# Mutating a nanobody against high-potential iron-sulfur protein

The target is high-potential iron-sulfur protein from Undibacterium: MSLNRRTFVIRSVAGVAALTTCGFAIADDPQLLESDASAVEHGYKLDPSKVDKKKFPKYEAGQICGTCQLYEEKSKDMGGCALFPGKLVHVKAWCDAWG

The starting nanobody, numbered sequentially along its chain: EVQLVESGGGLVQPGGSLRLSCAASGRTSDIDVMAWFRQAPGQEREFVAGILVKRDVTLYADSVRGRFTNSRDNSKNTLYLQMNSLRAEDTAVYYCAALEKLTLGGYIGTSTYDYWGQGTLVTVSS

Computed backbone of the complex, before any changes:
Amino acid sequence: MSLNRRTFVIRSVAGVAALTTCGFAIADDPQLLESDASAVEHGYKLDPSKVDKKKFPKYEAGQICGTCQLYEEKSKDMGGCALFPGKLVHVKAWCDAWG
Amino acid sequence: EVQLVESGGGLVQPGGSLRLSCAASGRTSDIDVMAWFRQAPGQEREFVAGILVKRDVTLYADSVRGRFTNSRDNSKNTLYLQMNSLRAEDTAVYYCAALEKLTLGGYIGTSTYDYWGQGTLVTVSS
């Protein structure tokens, strides 16, 4: 609680600065779930081999979020996607906007 | 540069339907997203629906999903918004907008869009 409002003026001790910033970096965007309405609508699958090719005939093996122009890496396995603002998508996942 | 002209607005009863058109002209080959926004009196302009033009992927705000449908004419630079099951809260000026390059700034905020039409009024009277 006390870390979140005026924390930057409490102490000027340099030796613990890296450890005291943990509270400000812990909030990440939520992960996009395959069950989310927008994910279902766009065929988002964590495992692209499970994409319904009848509904999404444009899918081709090798297409993943990590090679998509809309993807921006945020961590080793997750990134942002312009199609799903405010959500993290898995680097090896797929959706119908891949390109 | 791109010019956008909306049409098709009007007065309709709750439960009714309207189809809006947005005619695009100019250098439209560089557009990533075409979208509809709306602004009710006293409210900020909000995203309604859109299409990733080059990928032919439709996008919808939750409040209109299932009721509104985007489509494009294959032979024209025209975006259509079919609005069904209209409600009083759909009353607004509807704007067509175009975004040249989609980035992680997304497609929902008004500040990301490069071109705007002048709007067409939709009134849903109870």

Every structure and outcome here is a computed prediction, and none has been measured.

## 1. What does R to Y at position 55 do?

The mutation is predicted to diminish binding sharply, so the starting design stays. In the nanobody's CDR2, R55 lies against target L70 and A97, hydrogen-bonds to the backbone of A97, and uses its own backbone to bond with target K58. With tyrosine, no reliable binding arrangement emerges. A rigid ring probably cannot reproduce arginine's long reach and hydrogen-bonding tip.

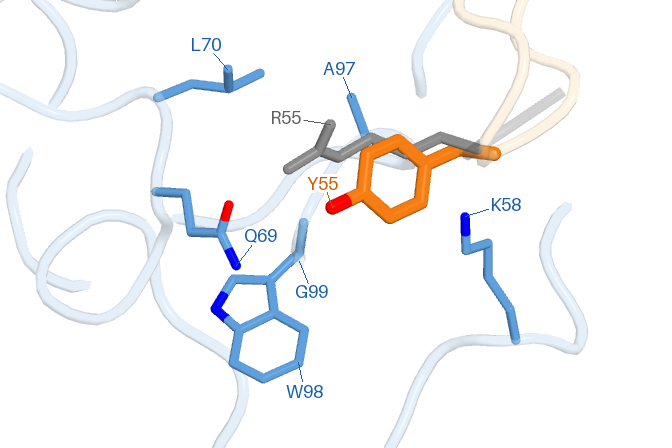
R to Y at position 55, with the old side chain in gray, the new one in orange, and target residues including K58, L70 and A97 in blue. In every panel, a dashed line is a polar contact in that particular model; a bond that most other predictions lack is treated as absent in the text.

## 2. How does E to L at position 100 fare?

Predicted binding is essentially unchanged, and the mutation is not kept. Neither side chain at this CDR3 position makes lasting contact with the target, which may be why losing the charge matters little. Binder R55 gains a hydrogen bond to target Q69, without evident benefit.

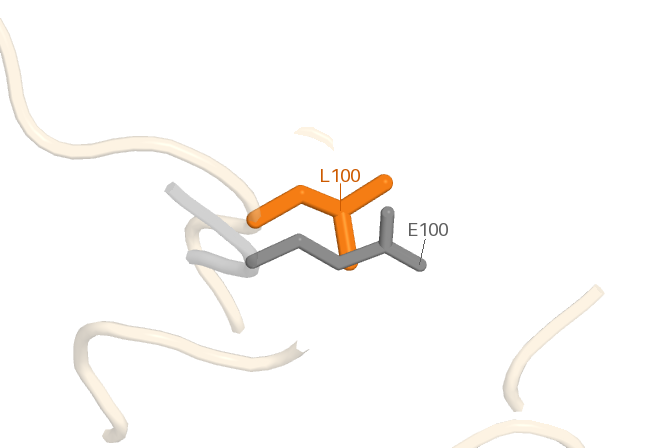
E to L at position 100, with no target residue near enough to draw.

## 3. What comes of L to E at position 102?

This change is computed to be favorable, and the variant becomes the best design so far. In CDR3, L102 rested on target L70 and A82, whereas glutamate only grazes L70.

Other contacts shift too. Binder R55 gains a hydrogen bond to the backbone of target G99, while binder Y60 and R65 settle against target E41 and A37, respectively. Binder L104 leaves target G80, C81 and A82. The benefit may come from this resettling, since glutamate itself touches so little.

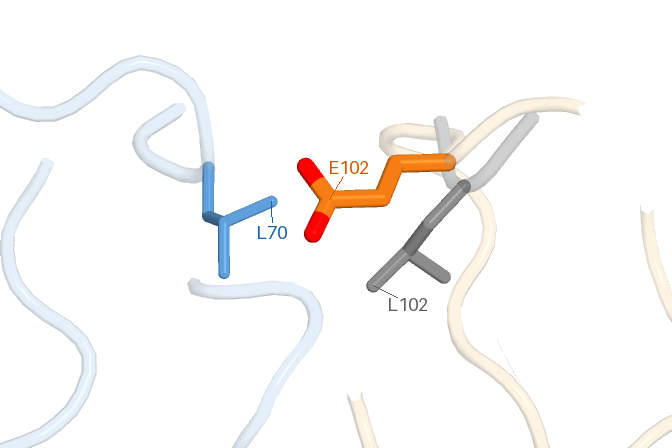
L to E at position 102 beside target L70, with the old binder laid onto the new pose.

## 4. What happens with Y to H at position 107?

The swap is computed to be strongly unfavorable and is dropped. In the best design so far, Y107 of CDR3 sits against target A82, but the histidine variant cannot be placed with confidence. Its smaller, more polar ring may suit this nonpolar patch poorly.

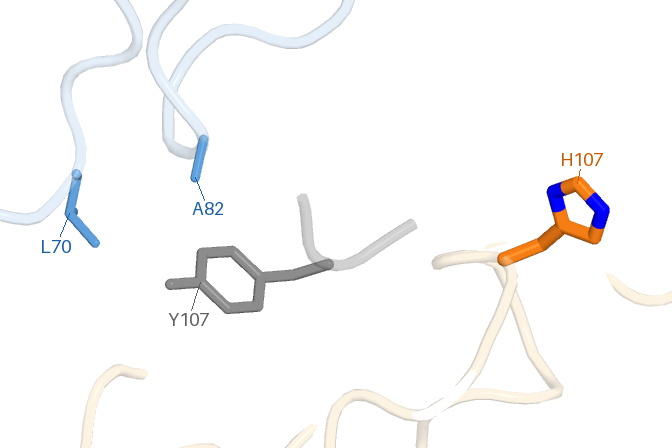
Y to H at position 107 near target L70 and A82, with the variant laid onto the earlier pose.

## 5. What about L to M at position 59 with L to V at position 104?

Together they are predicted to diminish binding greatly, and both leucines stay. In CDR2, M59 meets target L83 as leucine did, and in CDR3, V104 likewise keeps the contact with target L70. Binder R55 loses its hydrogen bond to the backbone of target G99, but now rests against that residue and bonds with target Q69. Binder Y107 gains a hydrogen bond to the backbone of target L83. These contacts do not explain the loss, and neither mutation can be singled out.

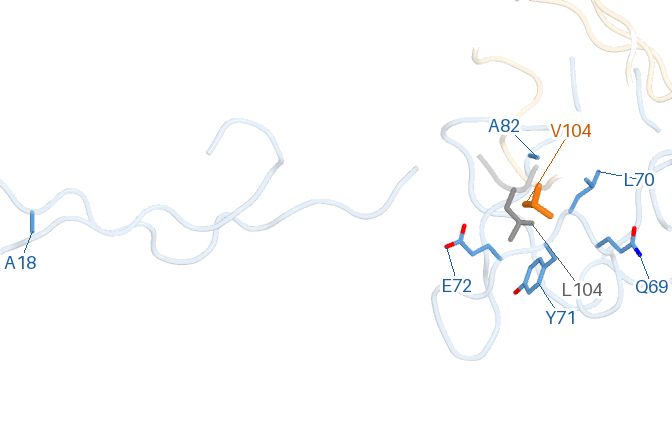
L to V at position 104, with target residues including L70, E72 and A82.

## 6. Does L to A at position 52 make a difference?

It is computed to be highly unfavorable, so leucine remains. L52 in CDR2 only brushes target L70 and L83, yet the alanine variant has no dependable pose. Leucine's bulk may fill space beside these nonpolar residues or support the shape of its own loop.

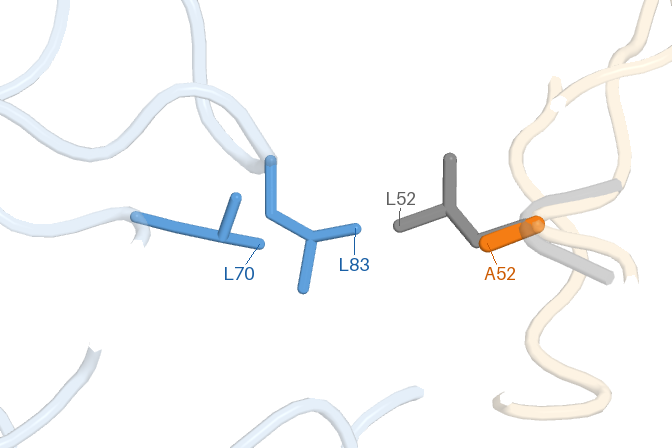
L to A at position 52 near target L70 and L83, with the variant laid onto the earlier pose.

## 7. What follows from R to A at position 55 with T to Y at position 103?

The pair is predicted to diminish binding severely and is discarded. Beforehand, binder R55 lies along target L70 and A97 and bonds to the backbones of A97 and G99, while T103 in CDR3 lightly touches target L70 and A82. Afterward, the model finds no convincing fit. Losing arginine is a plausible cause, given the result with tyrosine at 55, but the larger residue at 103 could also contribute.

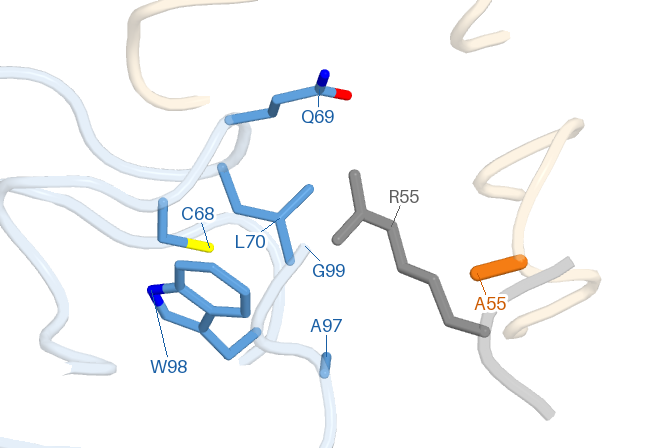
R to A at position 55, with target residues including L70, A97 and G99.

## 8. How do V to F at position 57 and L to G at position 104 combine?

This variant is computed to be very unfavorable, and neither mutation is kept. V57 in CDR2 nestles against target D96 and A97, and binder L104 against target L70. With both replaced, the binding position becomes uncertain. Phenylalanine may crowd its site, while glycine removes a nonpolar side chain and may loosen CDR3, but their effects cannot be separated.

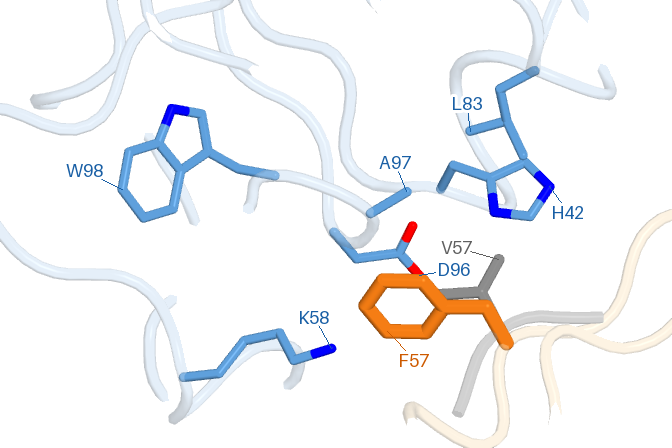
V to F at position 57, laid onto the earlier pose, with target residues including D96 and A97.

## 9. What is the effect of V to E at position 57 with T to Y at position 58?

These neighboring CDR2 mutations are predicted to diminish binding steeply, and both are set aside. Binder V57 touches target D96 and A97, and the backbone of binder T58 hydrogen-bonds to target H42. The variant yields no trustworthy arrangement to compare. Repulsion between the new glutamate and target D96 is one possible reason, and tyrosine's bulk is another.

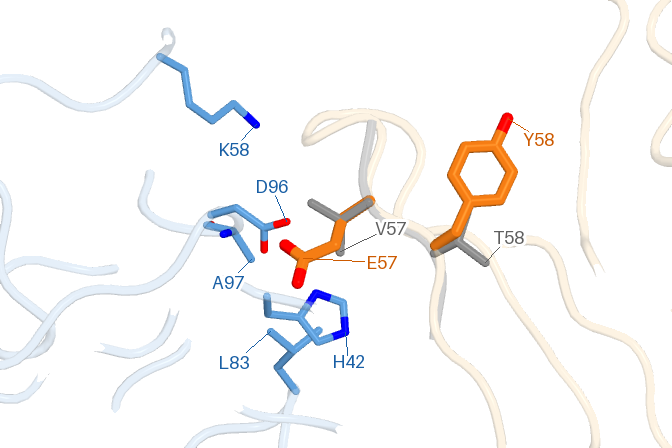
V to E at position 57 and T to Y at position 58, laid onto the earlier pose near target H42, D96 and A97.

## 10. Does L to Y at position 59 change anything?

The mutation is computed to be about neutral, and leucine stays. Both side chains lean on target L83, suggesting that this CDR2 site has room for a ring but gains little from it.

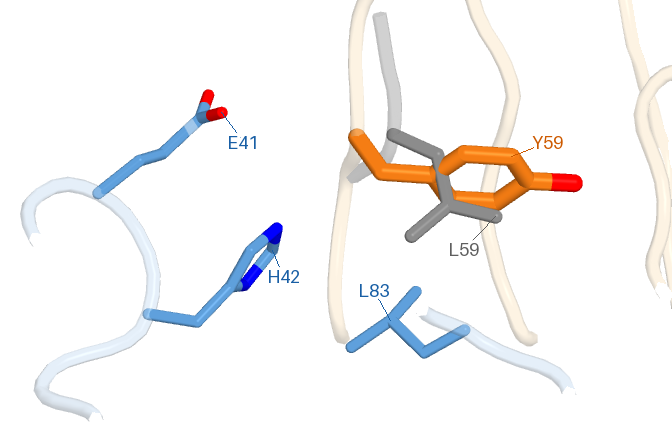
L to Y at position 59, with target E41, H42 and L83.

## 11. What does G to S at position 105 do?

Serine is predicted to boost binding and joins E102 in the best design so far. Neither glycine nor serine at this CDR3 position touches the target consistently, so contacts do not explain the gain. Serine allows fewer backbone conformations and might steady the loop.

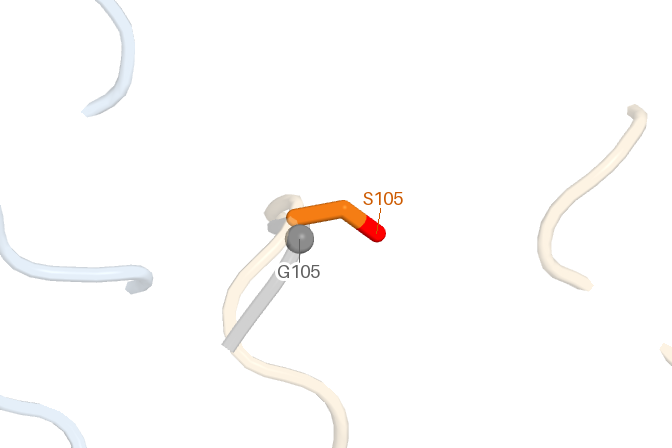
G to S at position 105, with no target residue close enough to show.

## 12. How do Y to F at position 107 and I to Y at position 108 fare?

The combination is computed to be favorable, and both CDR3 mutations are carried forward. Where binder Y107 lay against target A82, F107 covers L70 as well. Binder I108 only skimmed target P85, whereas Y108 rests on target L83 and P85 and hydrogen-bonds to the backbone of L83. Binder Y60 loses its contact with target E41. The rings appear to cover the nonpolar patch more fully, though neither can take the credit alone.

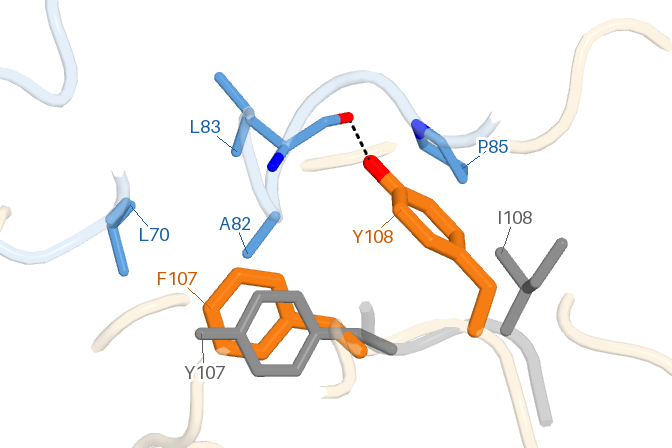
Y to F at position 107 and I to Y at position 108, with target L70, A82, L83 and P85.

## 13. What happens with L to G at position 52 and T to S at position 58?

This CDR2 pair is predicted to diminish binding drastically and is not adopted. Binder L52 has only glancing contact with target L83, as does binder T58 with target H42, yet the variant cannot be positioned reliably. The result echoes alanine at 52 and suggests a need for bulk there, although serine at 58 may share responsibility.

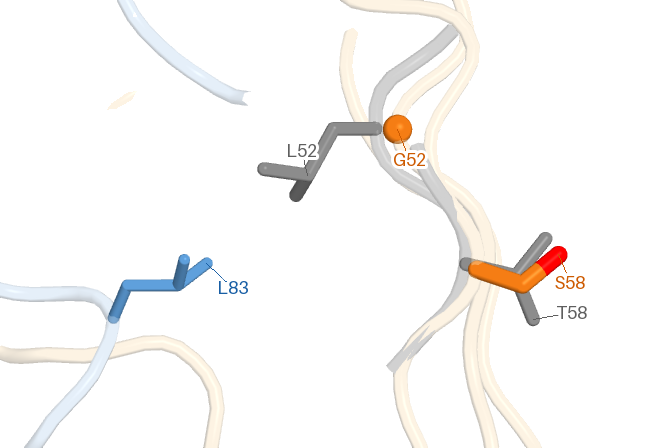
L to G at position 52 and T to S at position 58, laid onto the earlier pose near target L83.

## 14. What comes of V to I at position 33?

Isoleucine is computed to be unfavorable, so valine is retained. Neither residue at this CDR1 position holds a contact with the target, leaving the decline unexplained. The extra carbon might disturb packing within the nanobody.

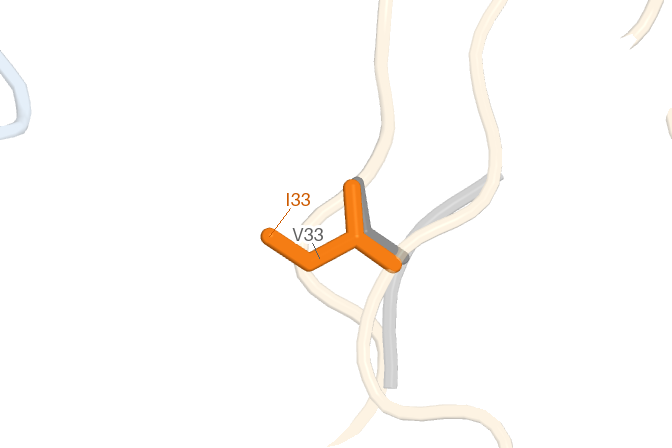
V to I at position 33, with no target residue near enough to appear.

## 15. Does G to Q at position 109 matter?

Binding is predicted to stay about level, and glycine remains. This CDR3 position makes no persistent target contact before or after, which may be why a longer polar side chain is tolerated.

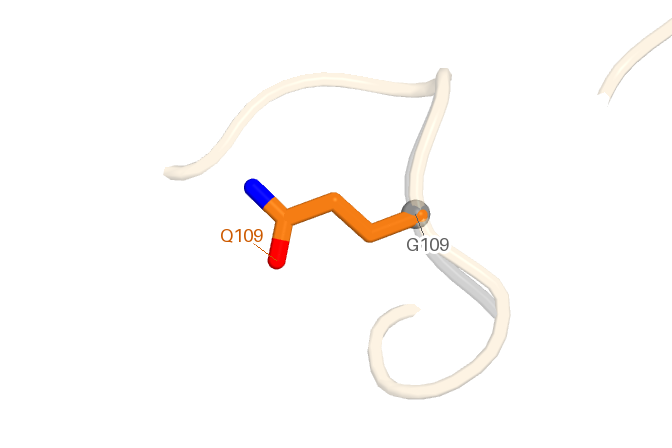
G to Q at position 109, with no target residue within drawing range.

## 16. What is the effect of T to N at position 112?

The computed effect is roughly neutral, and the mutation is left out. One small polar residue replaces another in CDR3, and neither engages the target steadily.

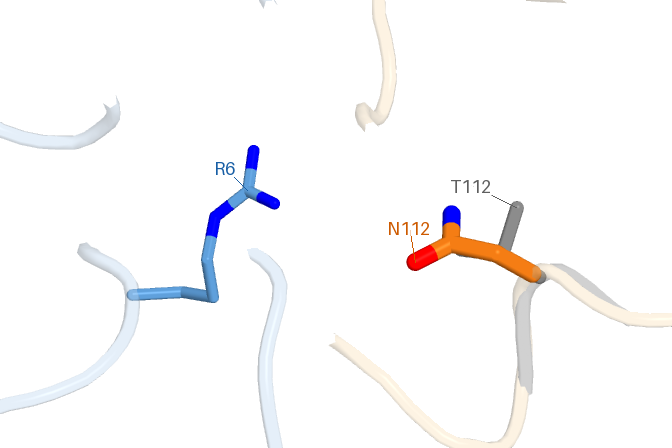
T to N at position 112 with target R6, the old binder laid onto the new pose.

## Which design comes out best, and what does this target want?

The best design overall is: EVQLVESGGGLVQPGGSLRLSCAASGRTSDIDVMAWFRQAPGQEREFVAGILVKRDVTLYADSVRGRFTNSRDNSKNTLYLQMNSLRAEDTAVYYCAALEKETLSGFYGTSTYDYWGQGTLVTVSS

It carries L to E at position 102, G to S at position 105, Y to F at position 107 and I to Y at position 108. Together these CDR3 mutations are predicted to boost binding greatly over the start, with moderate confidence in the modelled interface.

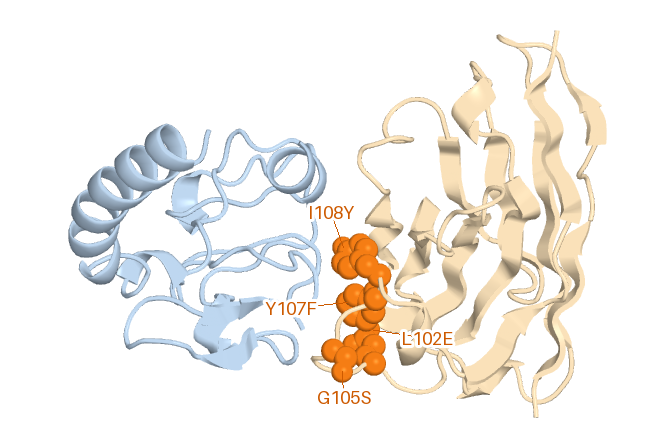
The whole final complex, with the target in pale blue, the binder in pale orange, and side chains that differ from the start as orange spheres.

The predictions favor nonpolar and aromatic cover over target L70, A82, L83 and P85. The binder supplies it with L104, F107 and Y108, the last also bonding to the target backbone, and with L59, where tyrosine does about as well. Beside this patch, binder R55 combines packing with a hydrogen bond to the backbone of target A97, and the compact binder V57 fits against target D96 and A97. Framework R65 forms a salt bridge with target E41, though no variant tests its importance. Glutamate at binder position 102 and serine at 105 are favored despite little or no direct contact.

On the binder, the predictions argue against replacing R55, shrinking L52, or placing histidine at 107 or isoleucine at 33. Mutations at 57, 58 and 104 also call for caution, although the evidence there comes only from paired changes.